Engineer: The target is an IS110 family transposase from an unclassified Mesorhizobium, possibly just one domain.

Target sequence: MGQIKSPLGIGIDTDKAVHIVMADYHSGDILSTTVVIADLRKRFPWFRQTDEELVGFIVRALDGRDIAVSFDHRGR

Starting antibody Fv, numbered sequentially along each chain: VH: QVQLQESGPGLVAPSQSLSITCTVSGFSLTDRGLNWVRQPPGKGLEWLGMILQKGDTFYNSALKSRLSISKDNSKSQVFLKMNSLHTDDTARYYCARAKNNFPDYWGQGTTLTVSS VL: DIVLTQSPASLSASVGETVTITCRASGNSYGMLAWYQQKQGKSPQLLVYSASRLEDGVPSRFSGSGSGTQYSLKINSLQPEDFGSYYCQHNVAHLSTFGGGTKLEIK

The predicted pose of the binder on its target:
């Protein structure tokens, strides 16, 4: 099993992947970056972005929702 | 039309407590969170805290021991309480609706003067 | 806590000029940064949120940019109604602070 490149970005487009993972979050929720990063790593194990880079995509995916972000990925 | 109106005591003595009410209309407190911000005369803006739709609260770390935010969704009201007032708490106090947790629509503010 | 340093503290410019105000964060703000305008005697107004998203009703001559620790607000073709104070604000880890402000005066 070699590294797989998606033909048009399904496995590469980090913005879309993050939106998929965050689809169940709503305004008023509290979001743990540790939890979301772990889910991203599980579902898209070929992602090479650092945790800090993934958090940047998470914040962009808030899309105006009042989701309080706990940046707990920094706690170790 | 989104409106926010702050109502408070105006003048309070040092060591007393402050209670300010924010009454909102044009949106539901179940749909949007709310921020509290103050501005001392001639100075910049200072974030005090916020309350999310489900009631979770977050506070300015320097002030958190003296602050309490609560709300009554059915009355469309959010309450700010601050204990142990000192003259440095003299400011205009604003409430503001949240968008992406940032203040988007602001009330006109209410002035609190803390003086002997 | 993240500290925001705005620069310049004050700025004078002529109508029609392009000005840039900067906001430097002491730690990564992840684009959780907003810009506000406050005219004398008025409540602040949201201009930009999430670093670069223009609030509805704000003229397109305003734009925000930046990431990480460096953010900017640009005002193209400055108009007389643009004078006032400008503030940046971050919202990281449910803790928020405002920058110290920039007073923009129109010559």
């Amino acid at each position: 099993m070699g590294q797989i490149k998606s033909p048009l970005g399904i496995g590469i487009d980090t913005d879309k992947a993050v939106h998929i993972v965050m689809a169940d979050y709503h305004s008023g929720d509290i979001l743990s970056t540790t939890v979301v990063i772990a889910d991203l790593r599980k579902r898209f194990p070929w992602f090479r972005q650092t945790d800090e880079e993934l958090v940047g995509f998470i914040v962009r995916a808030l899309d105006g929702r009042d989701i309080a972000v706990s940046f707990d990925h920094r706690g170790r | 039309q989104v409106q926010l109106q702050e109502s408070g005591p105006g003048l309070v003595a040092p060591s007393q407590s402050l209670s300010i009410t924010c009454t909102v209309s044009g949106f539901s407190l179940t749909d949007r969170g709310l921020n509290w911000v103050r501005q001392p005369p001639g100075k910049g803006l200072e974030w005090l805290g916020m309350i999310l739709q489900k009631g979770d609260t977050f506070y300015n770390s320097a002030l958190k021991s003296r602050l309490s935010i609560s709300k009554d969704n059915s009355k469309s009201q959010v309450f700010l309480k601050m204990n142990s007032l000192h003259t440095d708490d003299t400011a205009r106090y604003y409430c503001a609706r949240a968008k992406n947790n940032f203040p988007d629509y602001w009330g006109q503010g209410t002035t609190l003067t803390v003086s002997s | 806590d993240i500290v925001l340093t705005q620069s310049p503290a004050s700025l004078s410019a002529s109508v029609g000029e392009t000005v840039t105000i900067t906001c430097r964060a002491s730690g990564n703000s992840y684009g959780m940064l907003a810009w506000y305008q406050q005219k004398q005697g008025k409540s602040p107004q949201l201009l930009v949120y999430s670093a670069s998203r223009l609030e509805d009703g704000v003229p397109s001559r305003f734009s925000g940019s930046g990431s990480g620790t460096q953010y900017s607000l640009k005002i193209n073709s400055l108009q007389p109604e643009d004078f006032g104070s400008y503030y940046c604000q971050h919202n990281v880890a449910h803790l928020s602070t405002f920058g110290g402000g920039t007073k923009l005066e129109i010559k």

Analyst: Every structure and binding outcome here is a prediction from a modeled interface, not a measurement.

Engineer: The first trial combines heavy-chain L52G+Q53N+A98R with light-chain N28E. Q53 hydrogen-bonds to the target's G28 and D66, while the other three only graze the target. What happens?

Analyst: Predicted binding is weaker. R98 gains a salt bridge to target D66, but N53 lacks glutamine's bond there, and G52 has no lasting contact. Heavy-chain G33 also loses its D66 bond, so the salt bridge may not repay the losses.

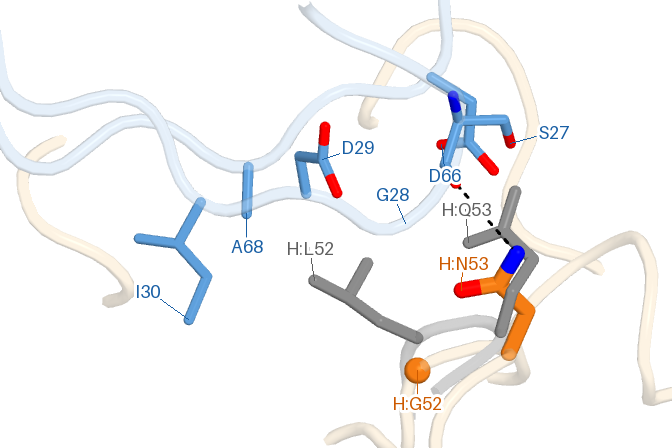
Heavy-chain Q53N+L52G near target S27 to I30, D66 and A68, with old side chains gray, new ones orange and target residues blue. Each close-up shows one of several predicted models, with close polar atoms joined by dashes; the text counts only contacts that most of the models share.

Engineer: What about heavy-chain R32Q+G33D+N100L with light-chain H94Y? R32 brushes target D66, G33 and N100 bond to it through their backbones, and N100 also bonds to G64. H94 lies along the target's A68–S70 strand.

Analyst: Predicted affinity is far lower, with no reliable pose. Placing aspartate beside target D66 could cause repulsion, but no substitution is isolated.

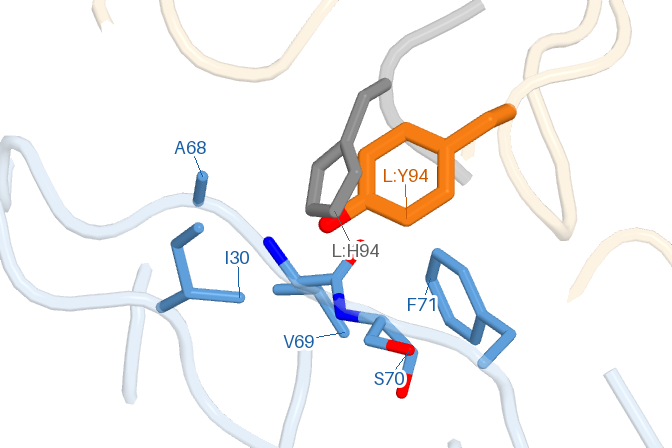
Light-chain H94Y beside target I30 and A68 to F71.

Engineer: Take heavy-chain N100L+N101W with light-chain R53Y+H94F. The asparagines bond to the target's G64–I67 loop, R53 pairs with its D63, and H94 bonds to its V69 and S70 backbone.

Analyst: This is expected to hurt badly, and the binding geometry is uncertain. Bulky, less polar side chains plausibly fit poorly where hydrogen bonds held the surfaces together.

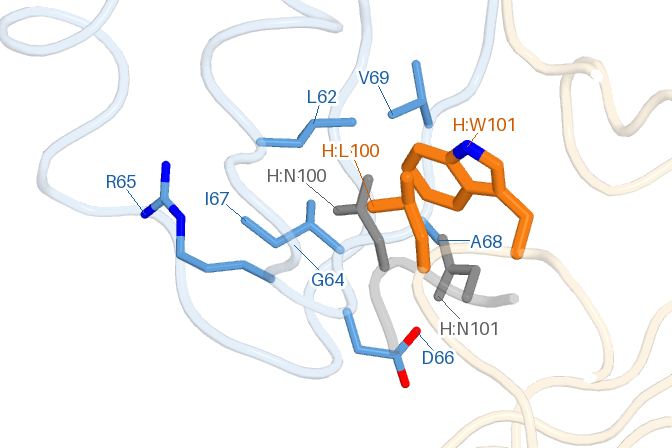
Heavy-chain N100L+N101W beside target L62 and G64 to V69.

Engineer: And heavy-chain N101E with light-chain Y30N? N101 touches target D66 and I67. Y30 bonds to target E52 and rests against V55 and F71.

Analyst: Predicted affinity decreases sharply, leaving no trustworthy pose. Either an acid near target D66 or the missing aromatic ring could be responsible.

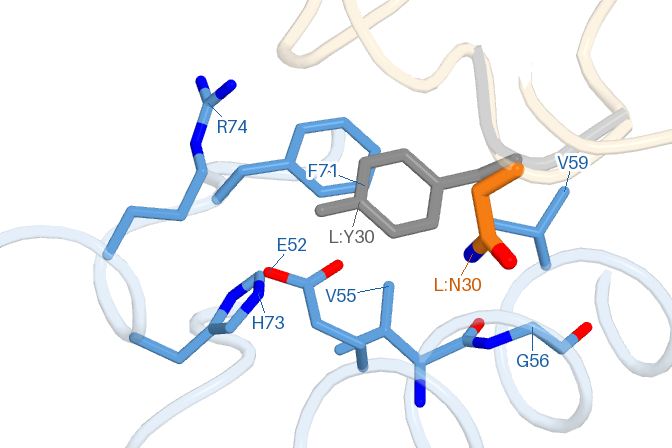
Light-chain Y30N, overlaid on the template's pose, near target E52, V55 and F71.

Engineer: How does heavy-chain N101S fare alone? Asparagine rests on target D66 and bonds to the I67 backbone.

Analyst: It is predicted to be harmful. Serine keeps a backbone bond to D66 but loses both of those contacts, probably because it is too short.

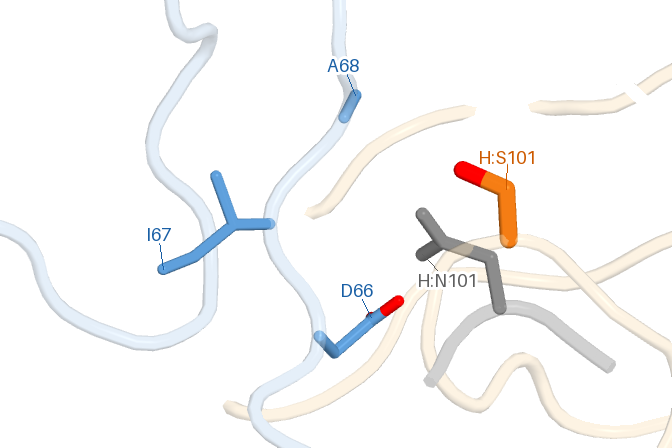
Heavy-chain N101S beside target D66, I67 and A68.

Engineer: Next is heavy-chain N100S with light-chain H94D. N100 bonds to target G64 and D66, and H94 covers target A68 to S70.

Analyst: Predicted binding is stronger, and this pair enters the template. S100 only skims the loop, D94 bonds to target S70, and light-chain N28 gains a backbone bond to target R74. Both new residues touch less than the old ones, so the contacts don't readily explain the gain.

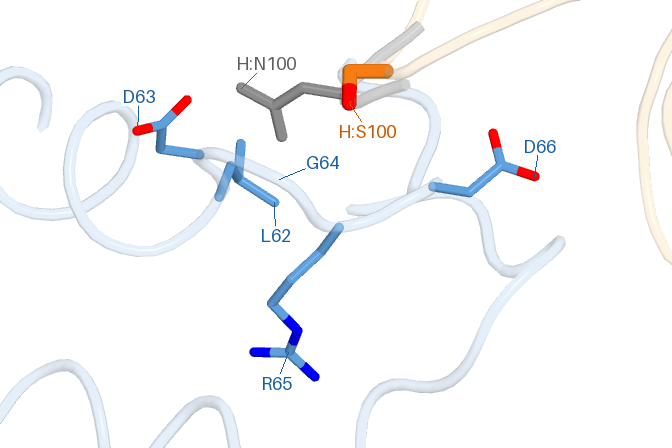
Heavy-chain N100S beside target L62 to D66.

Engineer: From there, what of heavy-chain S100T with light-chain D94A, replacing that light loop contact and the bond to target S70?

Analyst: Predicted affinity is lower. T100 still only skims the loop, while A94 has no persistent contact and light-chain A93 loses its packing on target A68. Removing the aspartate may matter, though threonine could contribute.

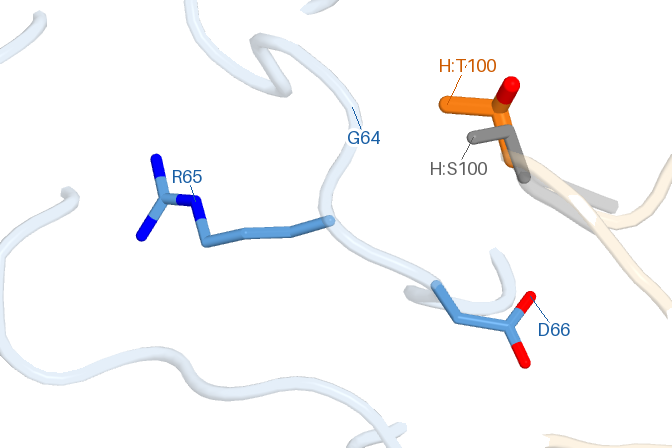
Heavy-chain S100T beside target G64, R65 and D66.

Engineer: Light-chain M32 leans on target F71. What does M32L do?

Analyst: It is expected to hurt. Leucine touches both V59 and F71 on the target, but light-chain Y30 loses its packing on target H73. Flexible methionine may accommodate that neighbor better.

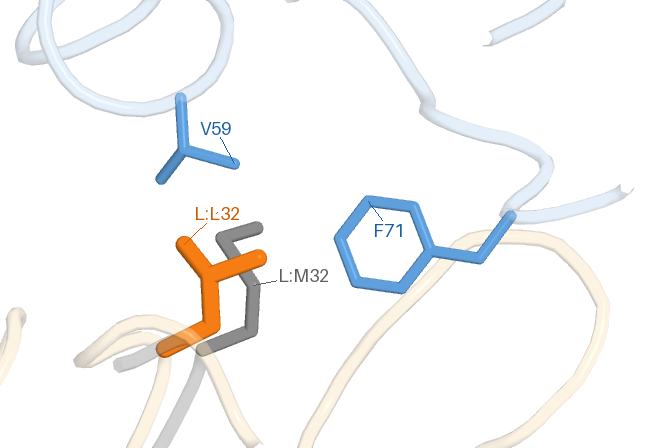
Light-chain M32L beside target V59 and F71.

Engineer: Consider heavy-chain S100H with light-chain Y30K. S100 sits lightly on the target loop, while Y30 contacts target E52, V55, F71, H73 and R74.

Analyst: Predicted binding is much weaker, with no dependable pose. Both variants lacking a ring at light-chain 30 fare badly, which suggests it matters, although each carries a second substitution.

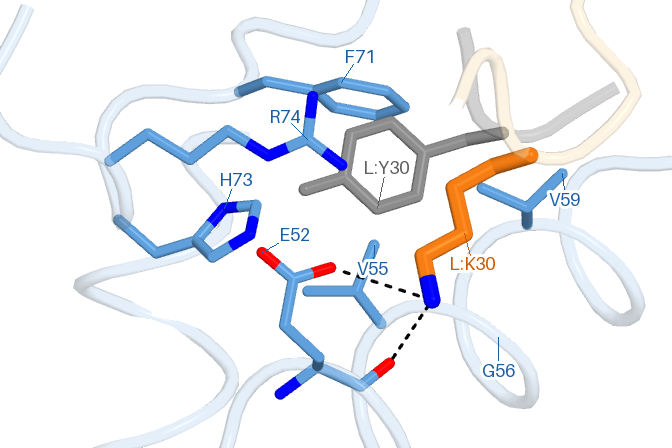
Light-chain Y30K near target E52, V55, F71, H73 and R74.

Engineer: Light-chain V92 also touches target F71. How about V92L?

Analyst: Predicted affinity decreases. Leucine keeps that contact, and light-chain M32 gains one with target V59, so the contacts leave the drop unexplained.

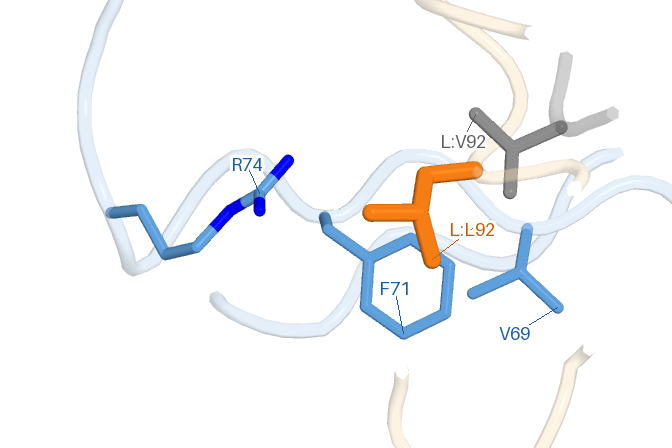
Light-chain V92L beside target V69, F71 and R74.

Engineer: Suppose light-chain V92L comes with heavy-chain D56L, where the old residues touch target F71 and I30, respectively?

Analyst: The pair is predicted to be harmful. L92 also reaches target R74, but L56 leaves I30, the pose shifts, and heavy-chain K54 loses its salt bridge to target D29. V92L is already unfavorable alone, so D56L's share is unclear.

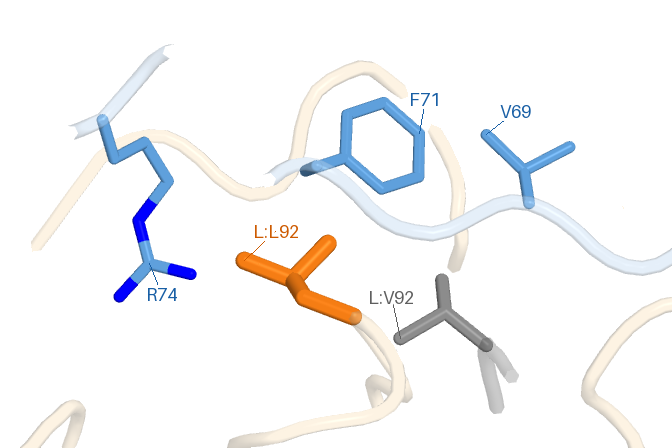
Light-chain V92L near target V69, F71 and R74.

Engineer: Now heavy-chain S100N with light-chain R53K+D94E+L95D. S100 skims the target loop, R53 pairs with target D63, D94 bonds to target S70, and L95 has no stable contact.

Analyst: Predicted affinity is about the same, so the template stays. K53 preserves the salt bridge, N100 makes a backbone bond to target D66, E94 grazes the strand, and D95 remains out of contact. Keeping the charges at 53 and 94 may explain the tolerance, or effects may cancel.

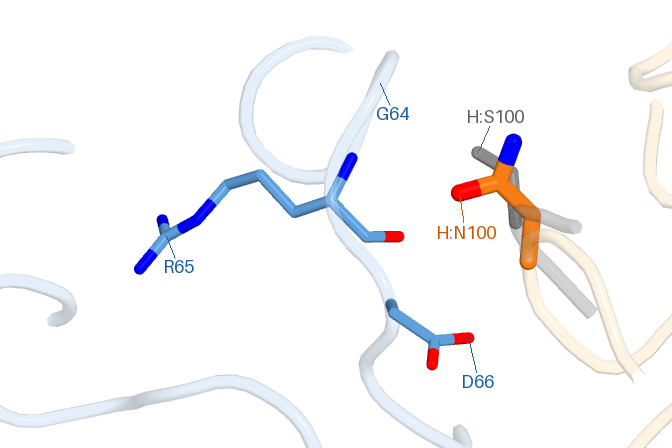
Heavy-chain S100N beside target G64, R65 and D66.

Engineer: What if light-chain D94, bonded to target S70, alone becomes asparagine, D94N?

Analyst: Predicted binding is weaker. N94 only brushes target V69 to F71. Since the two side chains are similar in shape, this suggests a preference for negative charge, consistent with the alanine and glutamate variants.

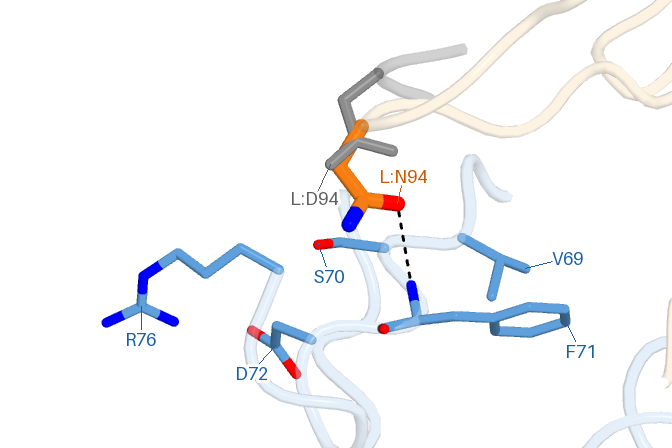
Light-chain D94N near target V69, S70, F71, D72 and R76.

Engineer: Light-chain R53 forms a salt bridge with target D63. What follows from R53S?

Analyst: It is predicted to be harmless, with no real gain, and is not kept. Serine hardly reaches D63, and light-chain D94's bond to target S70 also disappears. Neither interaction seems essential, perhaps because water competes for such polar partners.

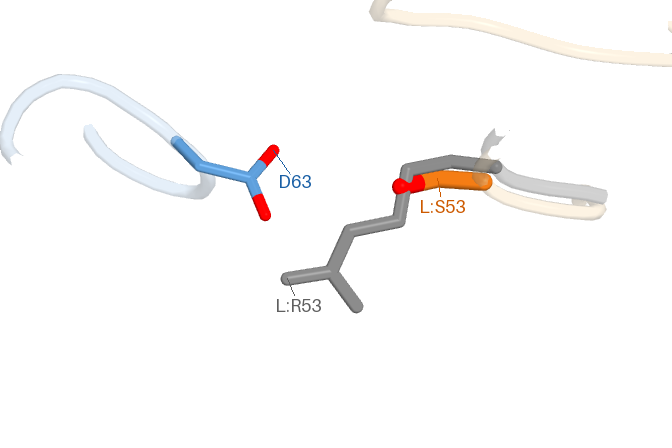
Light-chain R53S beside target D63.

Engineer: And light-chain V92E, where valine rests against target F71?

Analyst: Predicted affinity increases, and V92E joins the template. Glutamate still packs against F71 and adds a salt bridge to target R74, which leucine could not offer. That pairing likely explains the gain, which comes even though light-chain D94 loses its S70 bond.

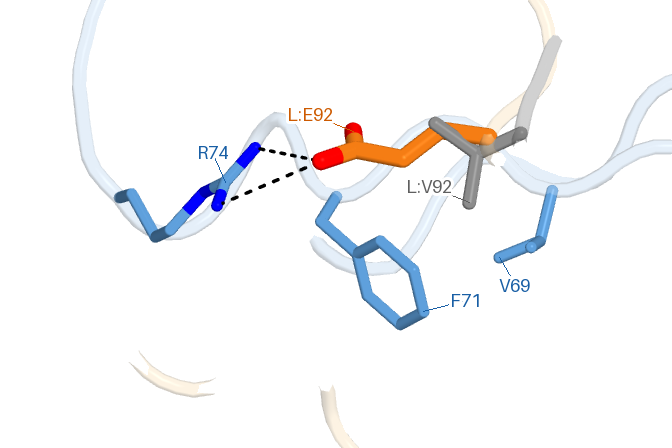
Light-chain V92E beside target V69, F71 and R74.

Engineer: Take heavy-chain Q53N+N101L with light-chain N28V+Y30F. Q53 bonds to target S27 and D66, and N101 to the I67 backbone. N28 grazes target E52 and R74, and Y30 bonds to E52 and H73.

Analyst: The set is expected to hurt. F30 keeps the ring packing and L101 packs along target D66 to A68, while V28 stays marginal. However, the bonds from tyrosine's hydroxyl, from N101 to I67 and from Q53 to D66 vanish. Packing apparently cannot replace them, though the blame cannot be divided.

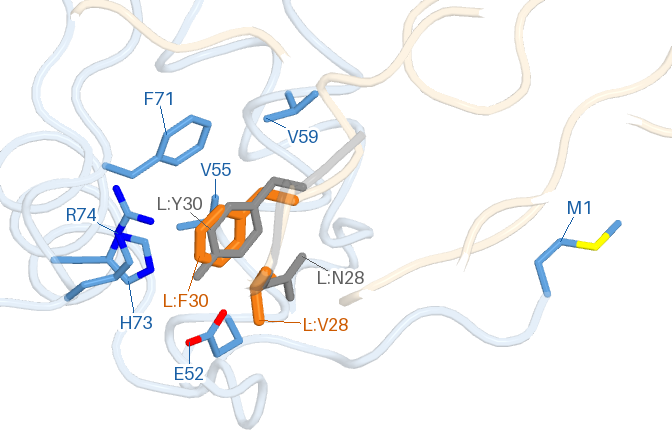
Light-chain Y30F+N28V near target E52, V55, F71, H73 and R74.

Engineer: What about heavy-chain G33S with light-chain N28T+S50L+R53L? G33 now has no consistent contact, N28 brushes target E52 and R74, S50 brushes target D63, and R53 pairs with D63.

Analyst: The combination is predicted to be helpful and becomes the template. S33 bonds to target D66 through both backbone and side chain. L50 packs on target L62 and D63, L53 rests on D63, and T28 stays peripheral. Added hydrogen bonding and nonpolar packing plausibly outweigh a dispensable salt bridge, but no single substitution can be credited.

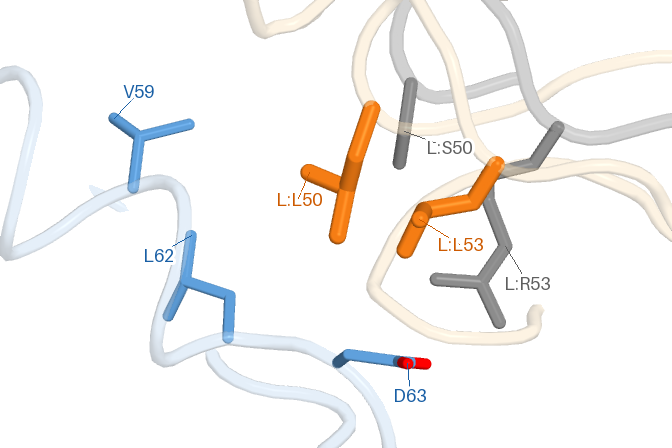
Light-chain S50L+R53L beside target V59, L62 and D63.

Engineer: Which design is best overall?

Analyst: That one, carrying heavy-chain G33S+N100S and light-chain N28T+S50L+R53L+V92E+H94D. Its predicted binding is far stronger than the starting design's, and its modeled interface is confident.

Final sequence: VH: QVQLQESGPGLVAPSQSLSITCTVSGFSLTDRSLNWVRQPPGKGLEWLGMILQKGDTFYNSALKSRLSISKDNSKSQVFLKMNSLHTDDTARYYCARAKSNFPDYWGQGTTLTVSS VL: DIVLTQSPASLSASVGETVTITCRASGTSYGMLAWYQQKQGKSPQLLVYLASLLEDGVPSRFSGSGSGTQYSLKINSLQPEDFGSYYCQHNEADLSTFGGGTKLEIK

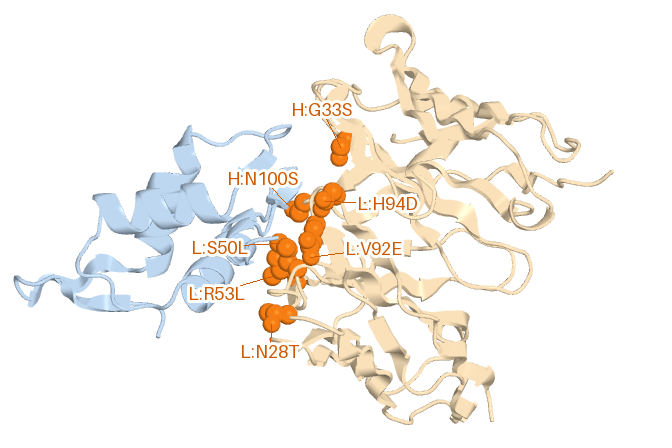
The whole final complex, with the target pale blue, the binder pale orange and side chains that differ from the start as orange spheres.

Engineer: So what does this target want from a binder?

Analyst: The predictions favor neutral hydrogen-bonding residues around the target's G64–I67 loop, especially D66: heavy-chain S33, Q53, S100 and N101. Nearby, heavy-chain L52, D56 and F58 cover target I30, and K54 pairs with target D29.

On the light chain, they favor Y30, whose ring packs on target V55 and F71 while it bonds to E52 and H73, together with M32 against target V59, L62 and F71. Leucines at light-chain 50 and 53 suit the target's L62–D63 patch, where a positive charge appears optional. Acids are favored at light-chain 92, facing target R74, and at 94, although D94 has no firm contact in the final model.

The predictions argue against shortening heavy-chain N101, neutralizing light-chain D94, or placing leucine at light-chain 32 or 92. More tentatively, since the evidence comes from combinations, they disfavor removing the light-chain Y30 ring and putting acidic or bulky nonpolar side chains against the target's D66 loop.